Mutating a minibinder against NusB

Our target was NusB, a transcription antitermination protein, from a Chloroflexota bacterium. The site was mostly helical, taking in an exposed tyrosine, patches of leucine, proline and valine, and several charged and polar side chains.

The target sequence: MLLSPTYLPKDCMPTKARLKPRTLAVRVLYELSQTDHTIDAVLANHFAYPRLSDTDDDDDGSGVVSPQHQEFIRTLVTAALNNRHTLDALIIDLAPNVPLSDMPLLQRVVLQLAIAEMRYMGQGRGDYKLIINAAVEITRAYVGDTPARFVNGVLGTVALRYPESRNPSAR

The 72-residue starting minibinder: MKRQYKIFLKFAKDMLHRYKKSPSKDPESLKEFLEELIEIAKSNFPEDREEILKELEKLAKEFYEELEKKNQ

The predicted pose of the binder on its target:
Amino acid sequence: MLLSPTYLPKDCMPTKARLKPRTLAVRVLYELSQTDHTIDAVLANHFAYPRLSDTDDDDDGSGVVSPQHQEFIRTLVTAALNNRHTLDALIIDLAPNVPLSDMPLLQRVVLQLAIAEMRYMGQGRGDYKLIINAAVEITRAYVGDTPARFVNGVLGTVALRYPESRNPSAR
Amino acid sequence: MKRQYKIFLKFAKDMLHRYKKSPSKDPESLKEFLEELIEIAKSNFPEDREEILKELEKLAKEFYEELEKKNQ
Repeated sequence: MLLSPTYLPKDCMPTKARLKPRTLAVRVLYELSQTDHTIDAVLANHFAYPRLSDTDDDDDGSGVVSPQHQEFIRTLVTAALNNRHTLDALIIDLAPNVPLSDMPLLQRVVLQLAIAEMRYMGQGRGDYKLIINAAVEITRAYVGDTPARFVNGVLGTVALRYPESRNPSAR
Repeated sequence: MKRQYKIFLKFAKDMLHRYKKSPSKDPESLKEFLEELIEIAKSNFPEDREEILKELEKLAKEFYEELEKKNQ
């Protein structure tokens, strides 16, 4: 069996099982936002040195990143980087009372990745709910409850403004 | 035992460990990282703030000691 059977029942699986590749994408983009490292170097480091302490709280336990998750993470982080200016402009528009410089970088990175997945990856035609839930859970874990509610509100507005039929134009 | 701040501290330790392994680590970027973690702890984990700040201070001290060795 070369292809692992998926956890097809979304409503039967713990939310944390869907968090792993997106949580790692957050860590990768955070490092890229704080350093002059290349995306290839950062990804190689994160894939070669799994997080030991985080695996105690996950079912996956191992920290090993499957080739499918590696490709997903690379695609997602690349989409966020290639569209960073547009993503930041949208965050500013959706959160006019919070200057971007006052927003914790962790929170901004979560928003950038979630919006990039919703807008640019094409696979999310159906259900933004999984993307939003992951972003909220990651924010709650790393930044706190109040920021998590803020992220939920912003991403809810993105989902309403850009329904399932995404416009593929750069704008 | 499993508090939200433990998850936050695990993230901080992991990122600091990766920053230490980077040959081009900019001290100013790491200072900004630590300052952000301190602000998050002050604002969003009020029940455990003193404990979190003590742990972050410990991590910062270890990092700056490592930076001084590498800059020689």

Every structure and outcome you will meet here was computed, and none was measured in an assay. At the start, the binder's first helix ran past target R140, Y142, R27 and H46, while its second faced target Y30, P104 to L106, and V143. Mutations were always in the binder, and each mutant was compared with the parent sequence, meaning the best design up to then.

1. F8Q with E36D raised a flag for a predicted loss of affinity. In the first helix, F8 had only grazed target A141 and Y142. In the second, E36 had hydrogen-bonded to target Y30 and the backbone of L105 and L106, while resting against P104. Aspartate's shorter reach might have spoiled that arrangement, but the mutant had no reliable pose, and two things had changed.

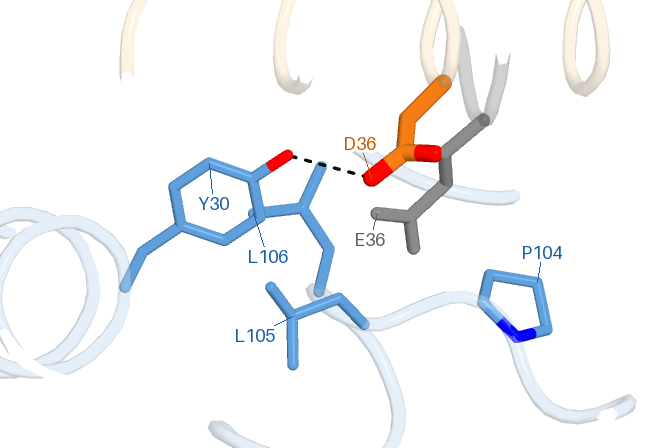
E36D beside target Y30, P104, L105 and L106, with the old side chain gray, the new one orange and target residues blue. Each close-up shows one of several predicted models, with close polar atoms joined by dashes; the text follows the consensus of the predictions, so the two can differ.

2. With R18Y and S29A in place, predicted binding rose sharply. R18, in the first helix, had contacted target N45, H46 and Y49. Tyrosine's broad ring lay against all three and R51, and the residue hydrogen-bonded to the Y49 and R51 backbone. In the second helix, A29 exchanged serine's hydrogen bond with target Q34 for simple packing. Either mutation could have helped, and both went forward.

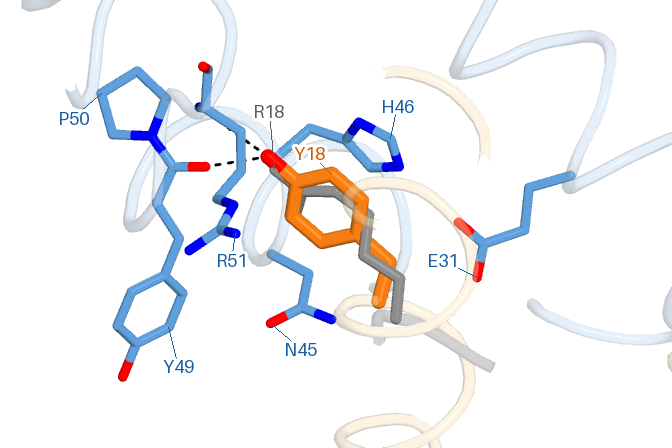
R18Y among target N45, H46, Y49 and R51.

3. I'd call S24Q with A29S neutral for predicted binding. Loop residue 24 still touched target H37, now hydrogen-bonding through its own backbone, and S29 restored hydrogen bonding to target Q34. The parent stayed, with a hint that tyrosine had mattered more than alanine in the previous mutant.

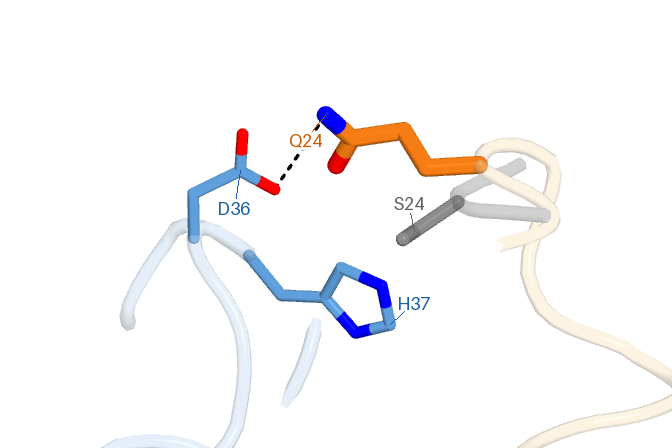
S24Q near target D36 and H37.

4. The Y18R, N44Q mutant looked like a much worse binder than the parent in the predictions. Arginine kept target N45 and H46 but lost Y49 and R51. In the second helix, the longer glutamine stayed against target V143 and P147 but lost asparagine's hydrogen bond to the V143 backbone. Either loss could have contributed.

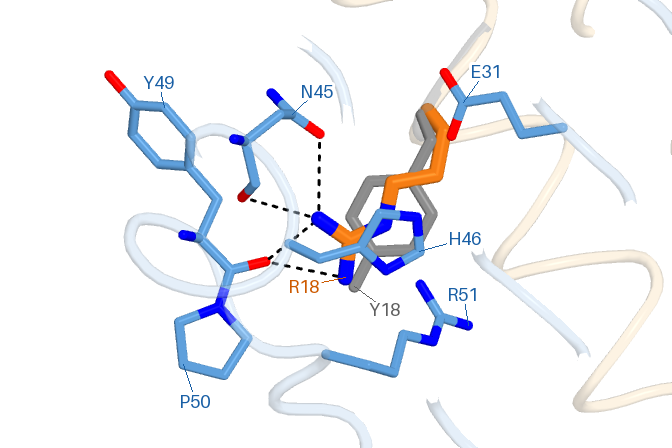
Y18R among target N45, H46, Y49 and R51.

5. Y18F with E36Q was expected to weaken binding greatly. No dependable pose emerged. Phenylalanine removed the hydroxyl beside target Y49 and R51, while glutamine removed the charge facing the target's L105 and L106 backbone. I could not apportion the blame.

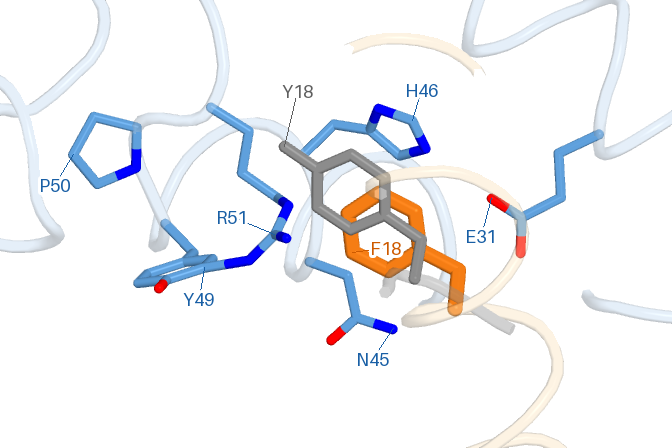
Y18F beside target H46, Y49 and R51.

6. In the D14E, E36K mutant, the modelled interaction was severely weakened. D14, in the first helix, had formed salt bridges with target R27 and R51, and glutamate kept that charge on a longer arm. Lysine reversed the charge at 36, probably a poor match for backbone NH groups, although the pose was too uncertain to show this.

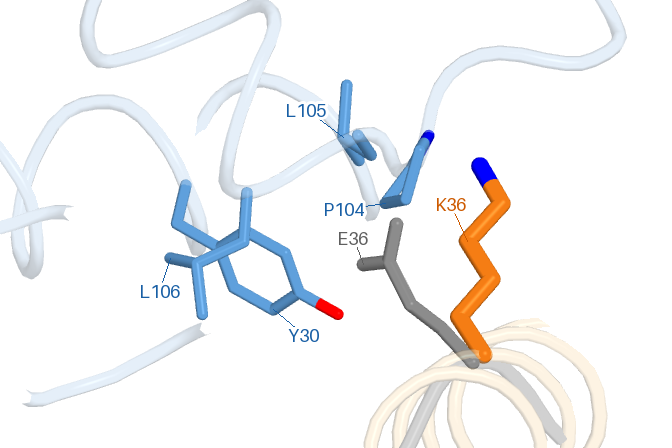
E36K, overlaid on the parent's pose, with target Y30, P104, L105 and L106.

7. Q4Y with E36I drew a flag for a large predicted affinity loss. Q4, early in the first helix, had hydrogen-bonded to the target's R140 backbone. Tyrosine added bulk there, and isoleucine's side chain could make none of E36's hydrogen bonds. The mutant could not be placed reliably.

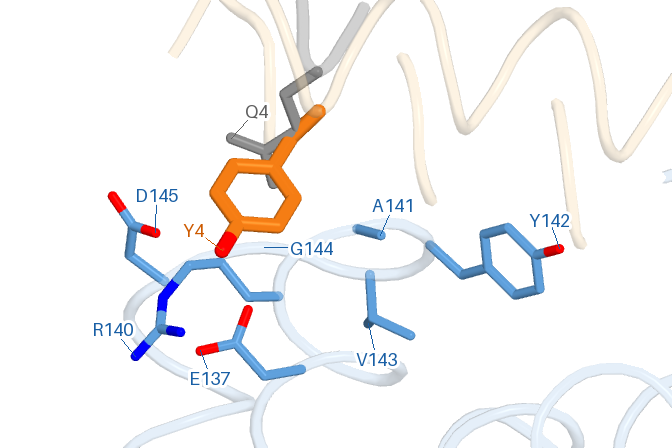
Q4Y, overlaid on the parent's pose, near target R140, A141 and D145.

8. With S43K in place, predicted binding rose. Neither serine nor lysine at this second-helix position touched the target consistently, so the contacts offered no explanation. Lysine generally suits a helix better than serine, which might have steadied the binder. K43 joined the parent sequence.

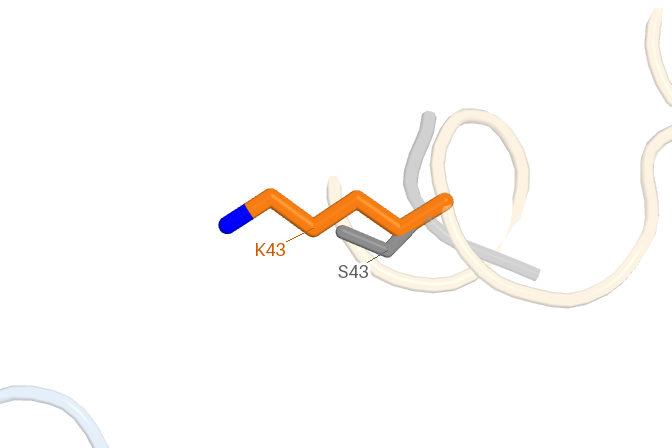
S43K, with no target residue close enough to draw.

9. I'd call D14L with H17E a predicted loser for binding. Leucine still lay against target R27 and R51 but could not form aspartate's salt bridges. One helical turn along, glutamate lost histidine's contact with target R51. Both plausibly loosened the hold on these arginines.

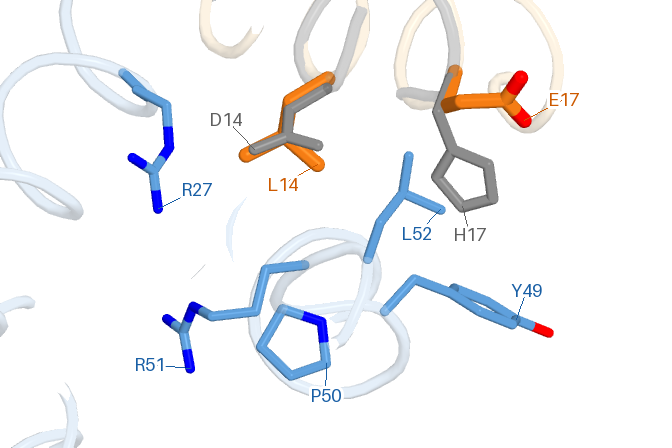
D14L and H17E near target R27, Y49 and R51.

10. The E36D mutant looked like a far worse predicted binder than its parent, and had no trustworthy pose. Here the mutation stood alone, keeping the charge and removing just one methylene. I inferred that the carboxylate needed glutamate's length to reach both target Y30 and the L105 and L106 backbone.

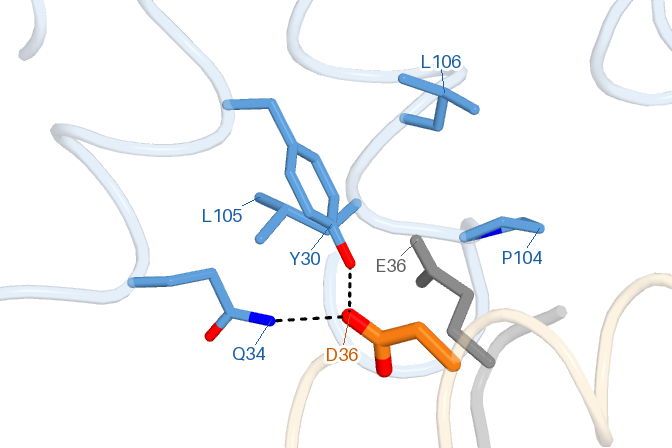
E36D facing target Y30, P104, L105 and L106.

11. F45R was expected to weaken binding substantially. In the loop after the binder's second helix, F45 had rested on target V143 and G144. Arginine replaced that greasy ring with a flexible, charged chain, but without a credible pose the cause stayed unclear.

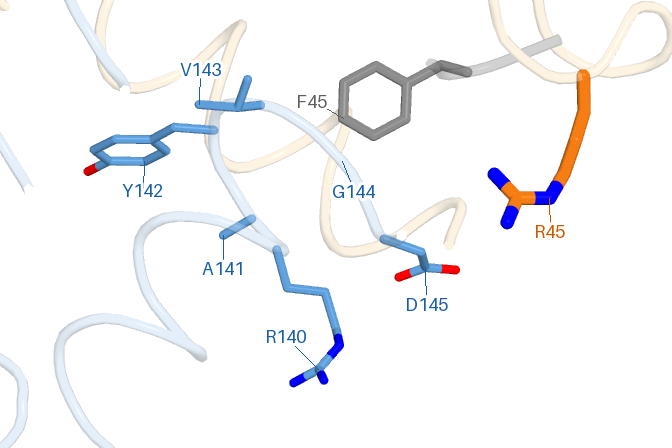
F45R, overlaid on the parent's pose, beside target V143 and G144.

12. In the I7K, K21N mutant, the modelled interaction was strengthened. Position 7, in the first helix, shifted its contact from target Y142 to A141, and position 21 let go of target Y49. Meanwhile, binder Y18 gained hydrogen bonds to target E31 and H46, so the benefit may have been indirect. Both mutations were kept, their shares unresolved.

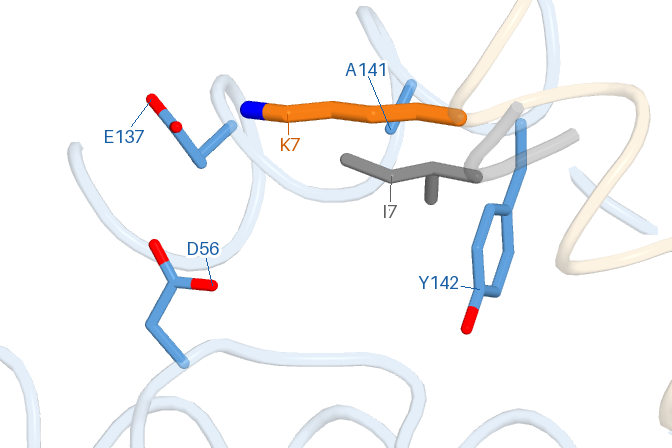
I7K near target E137, A141 and Y142.

13. K25L was flagged for a predicted drop in affinity. This loop position had no lasting target contact with either side chain. However, binder Y18 lost its hydrogen bonds to target E31 and H46, so perhaps the loop influenced how the first helix sat.

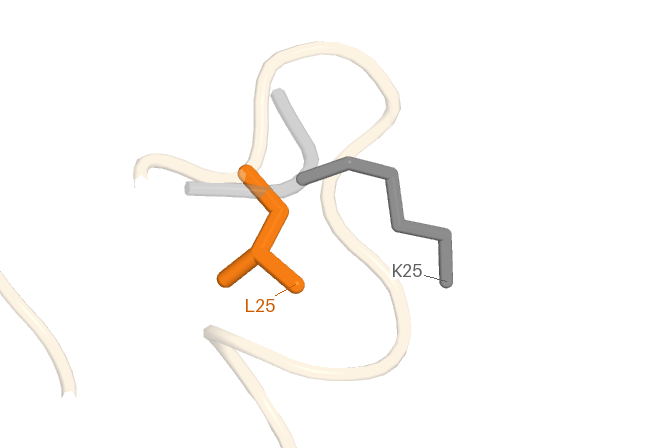
K25L, with no target residue within drawing range.

14. With P23T and E36Y in place, predicted binding fell steeply, and the pose became uncertain. Threonine replaced a rigid loop proline that had touched target N45. Tyrosine put a bulky, neutral ring where glutamate had met target Y30 and the leucine backbone. Losing glutamate alone might have sufficed.

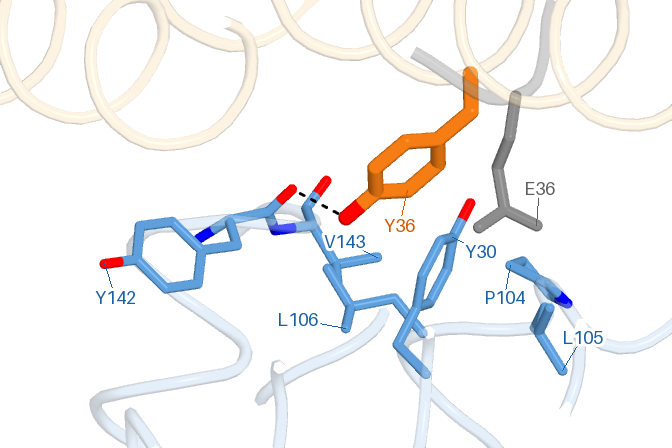
E36Y among target Y30, P104, L105 and L106.

15. I'd call Y18R with E36D a heavy loser for predicted binding. It removed the tyrosine bridging target E31 and H46 and shortened the acid facing target L105 and L106. No convincing pose remained. Since E36D had been so costly alone, this told us little about arginine.

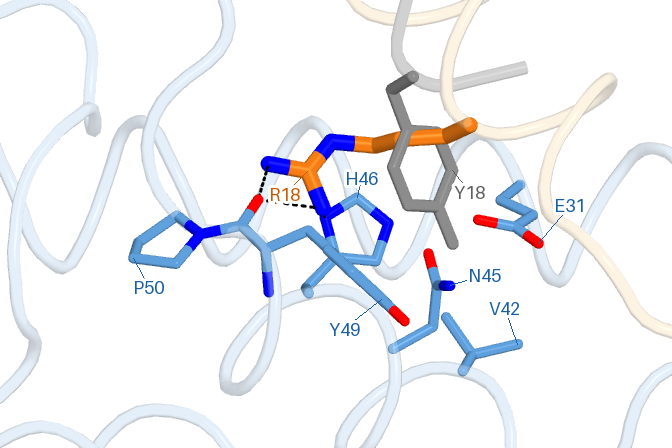
Y18R near target E31, N45, H46 and Y49.

16. The N44W mutant looked like a much poorer binder than the parent in the modelling. Tryptophan touched target V143, T146 and P147 but lacked asparagine's hydrogen bond to the V143 backbone. Binder Y18 also lost target E31 and N45, suggesting that the extra bulk had shifted the binder.

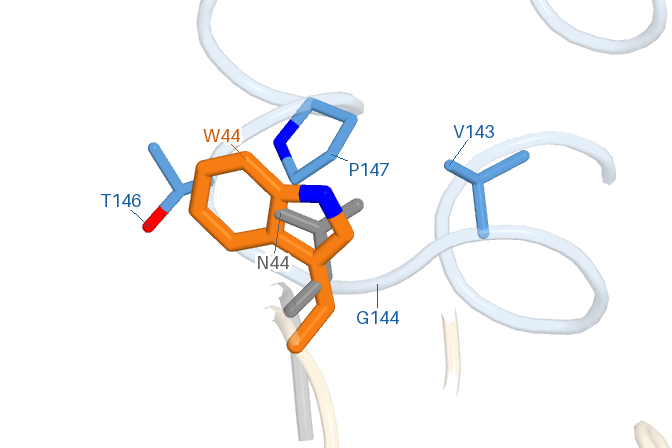
N44W against target V143, T146 and P147.

17. F45R, now on the parent carrying K7 and N21, was expected to improve binding. Arginine kept phenylalanine's contact with target V143 and added hydrogen bonds to the R140 and A141 backbone, whose carbonyls would suit its positive tip. The same mutation had fared badly in mutant 11. Perhaps K7, also beside target A141, made the difference, though N21 had arrived with it. R45 went forward.

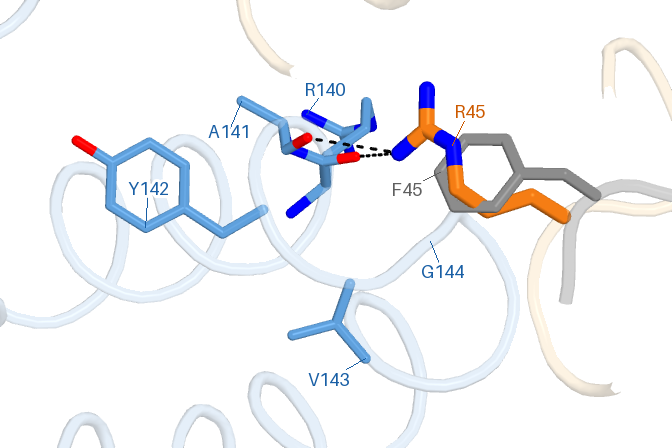
F45R beside target R140, A141 and V143.

18. In the N44E mutant, the predicted interaction was weakened. Glutamate touched target V143 and P147 just as asparagine had, while binder Y18 lost its hydrogen bonds to target E31 and H46. As with glutamine and tryptophan, a larger side chain may have fitted this spot less well.

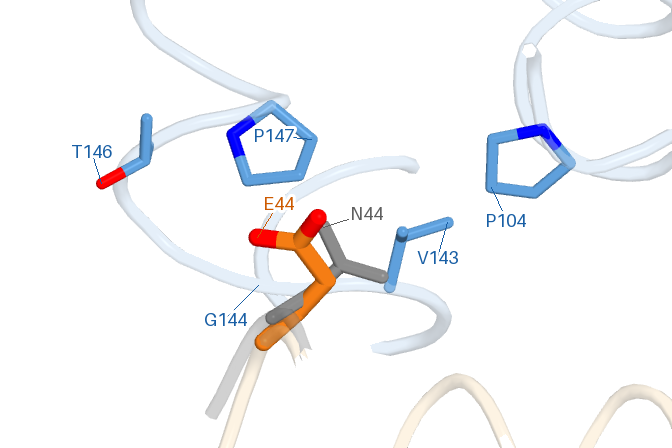
N44E near target P104, V143 and P147.

The best design was therefore mutant 17, carrying I7K, R18Y, K21N, S29A, S43K and F45R. It was predicted to bind far better than the start, with a confidently modelled interface.

Its sequence: MKRQYKKFLKFAKDMLHYYKNSPSKDPEALKEFLEELIEIAKKNRPEDREEILKELEKLAKEFYEELEKKNQ

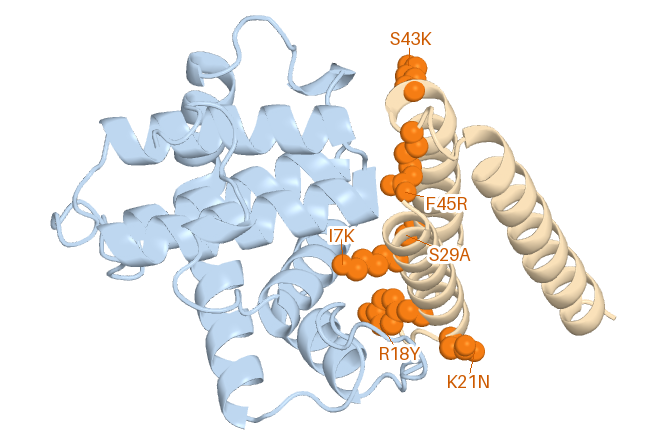
The final complex, with the target pale blue, the binder pale orange and side chains that differ from the start as orange spheres.

So what did this target want? Above all, the predictions favored glutamate at binder position 36, reaching target Y30 and the L105 and L106 backbone. Every mutant replacing it fared worse, though only aspartate was tried alone. They also favored tyrosine at 18, among target E31, N45, H46 and Y49, and aspartate at 14, opposite target R27, although that evidence came from paired mutations. Binder F11, F33 and I40 supplied hydrophobic packing on target L106, Y30 and V143, respectively, but were never varied.

Around target V143, the predictions preferred a compact asparagine at binder position 44, and arginine at 45 only once K7 and N21 were present. Away from the interface, they favored lysine at 25 and 43. They argued against shortening or replacing the acid at 36, enlarging 44, or assuming that a mutation would behave alike in every parent.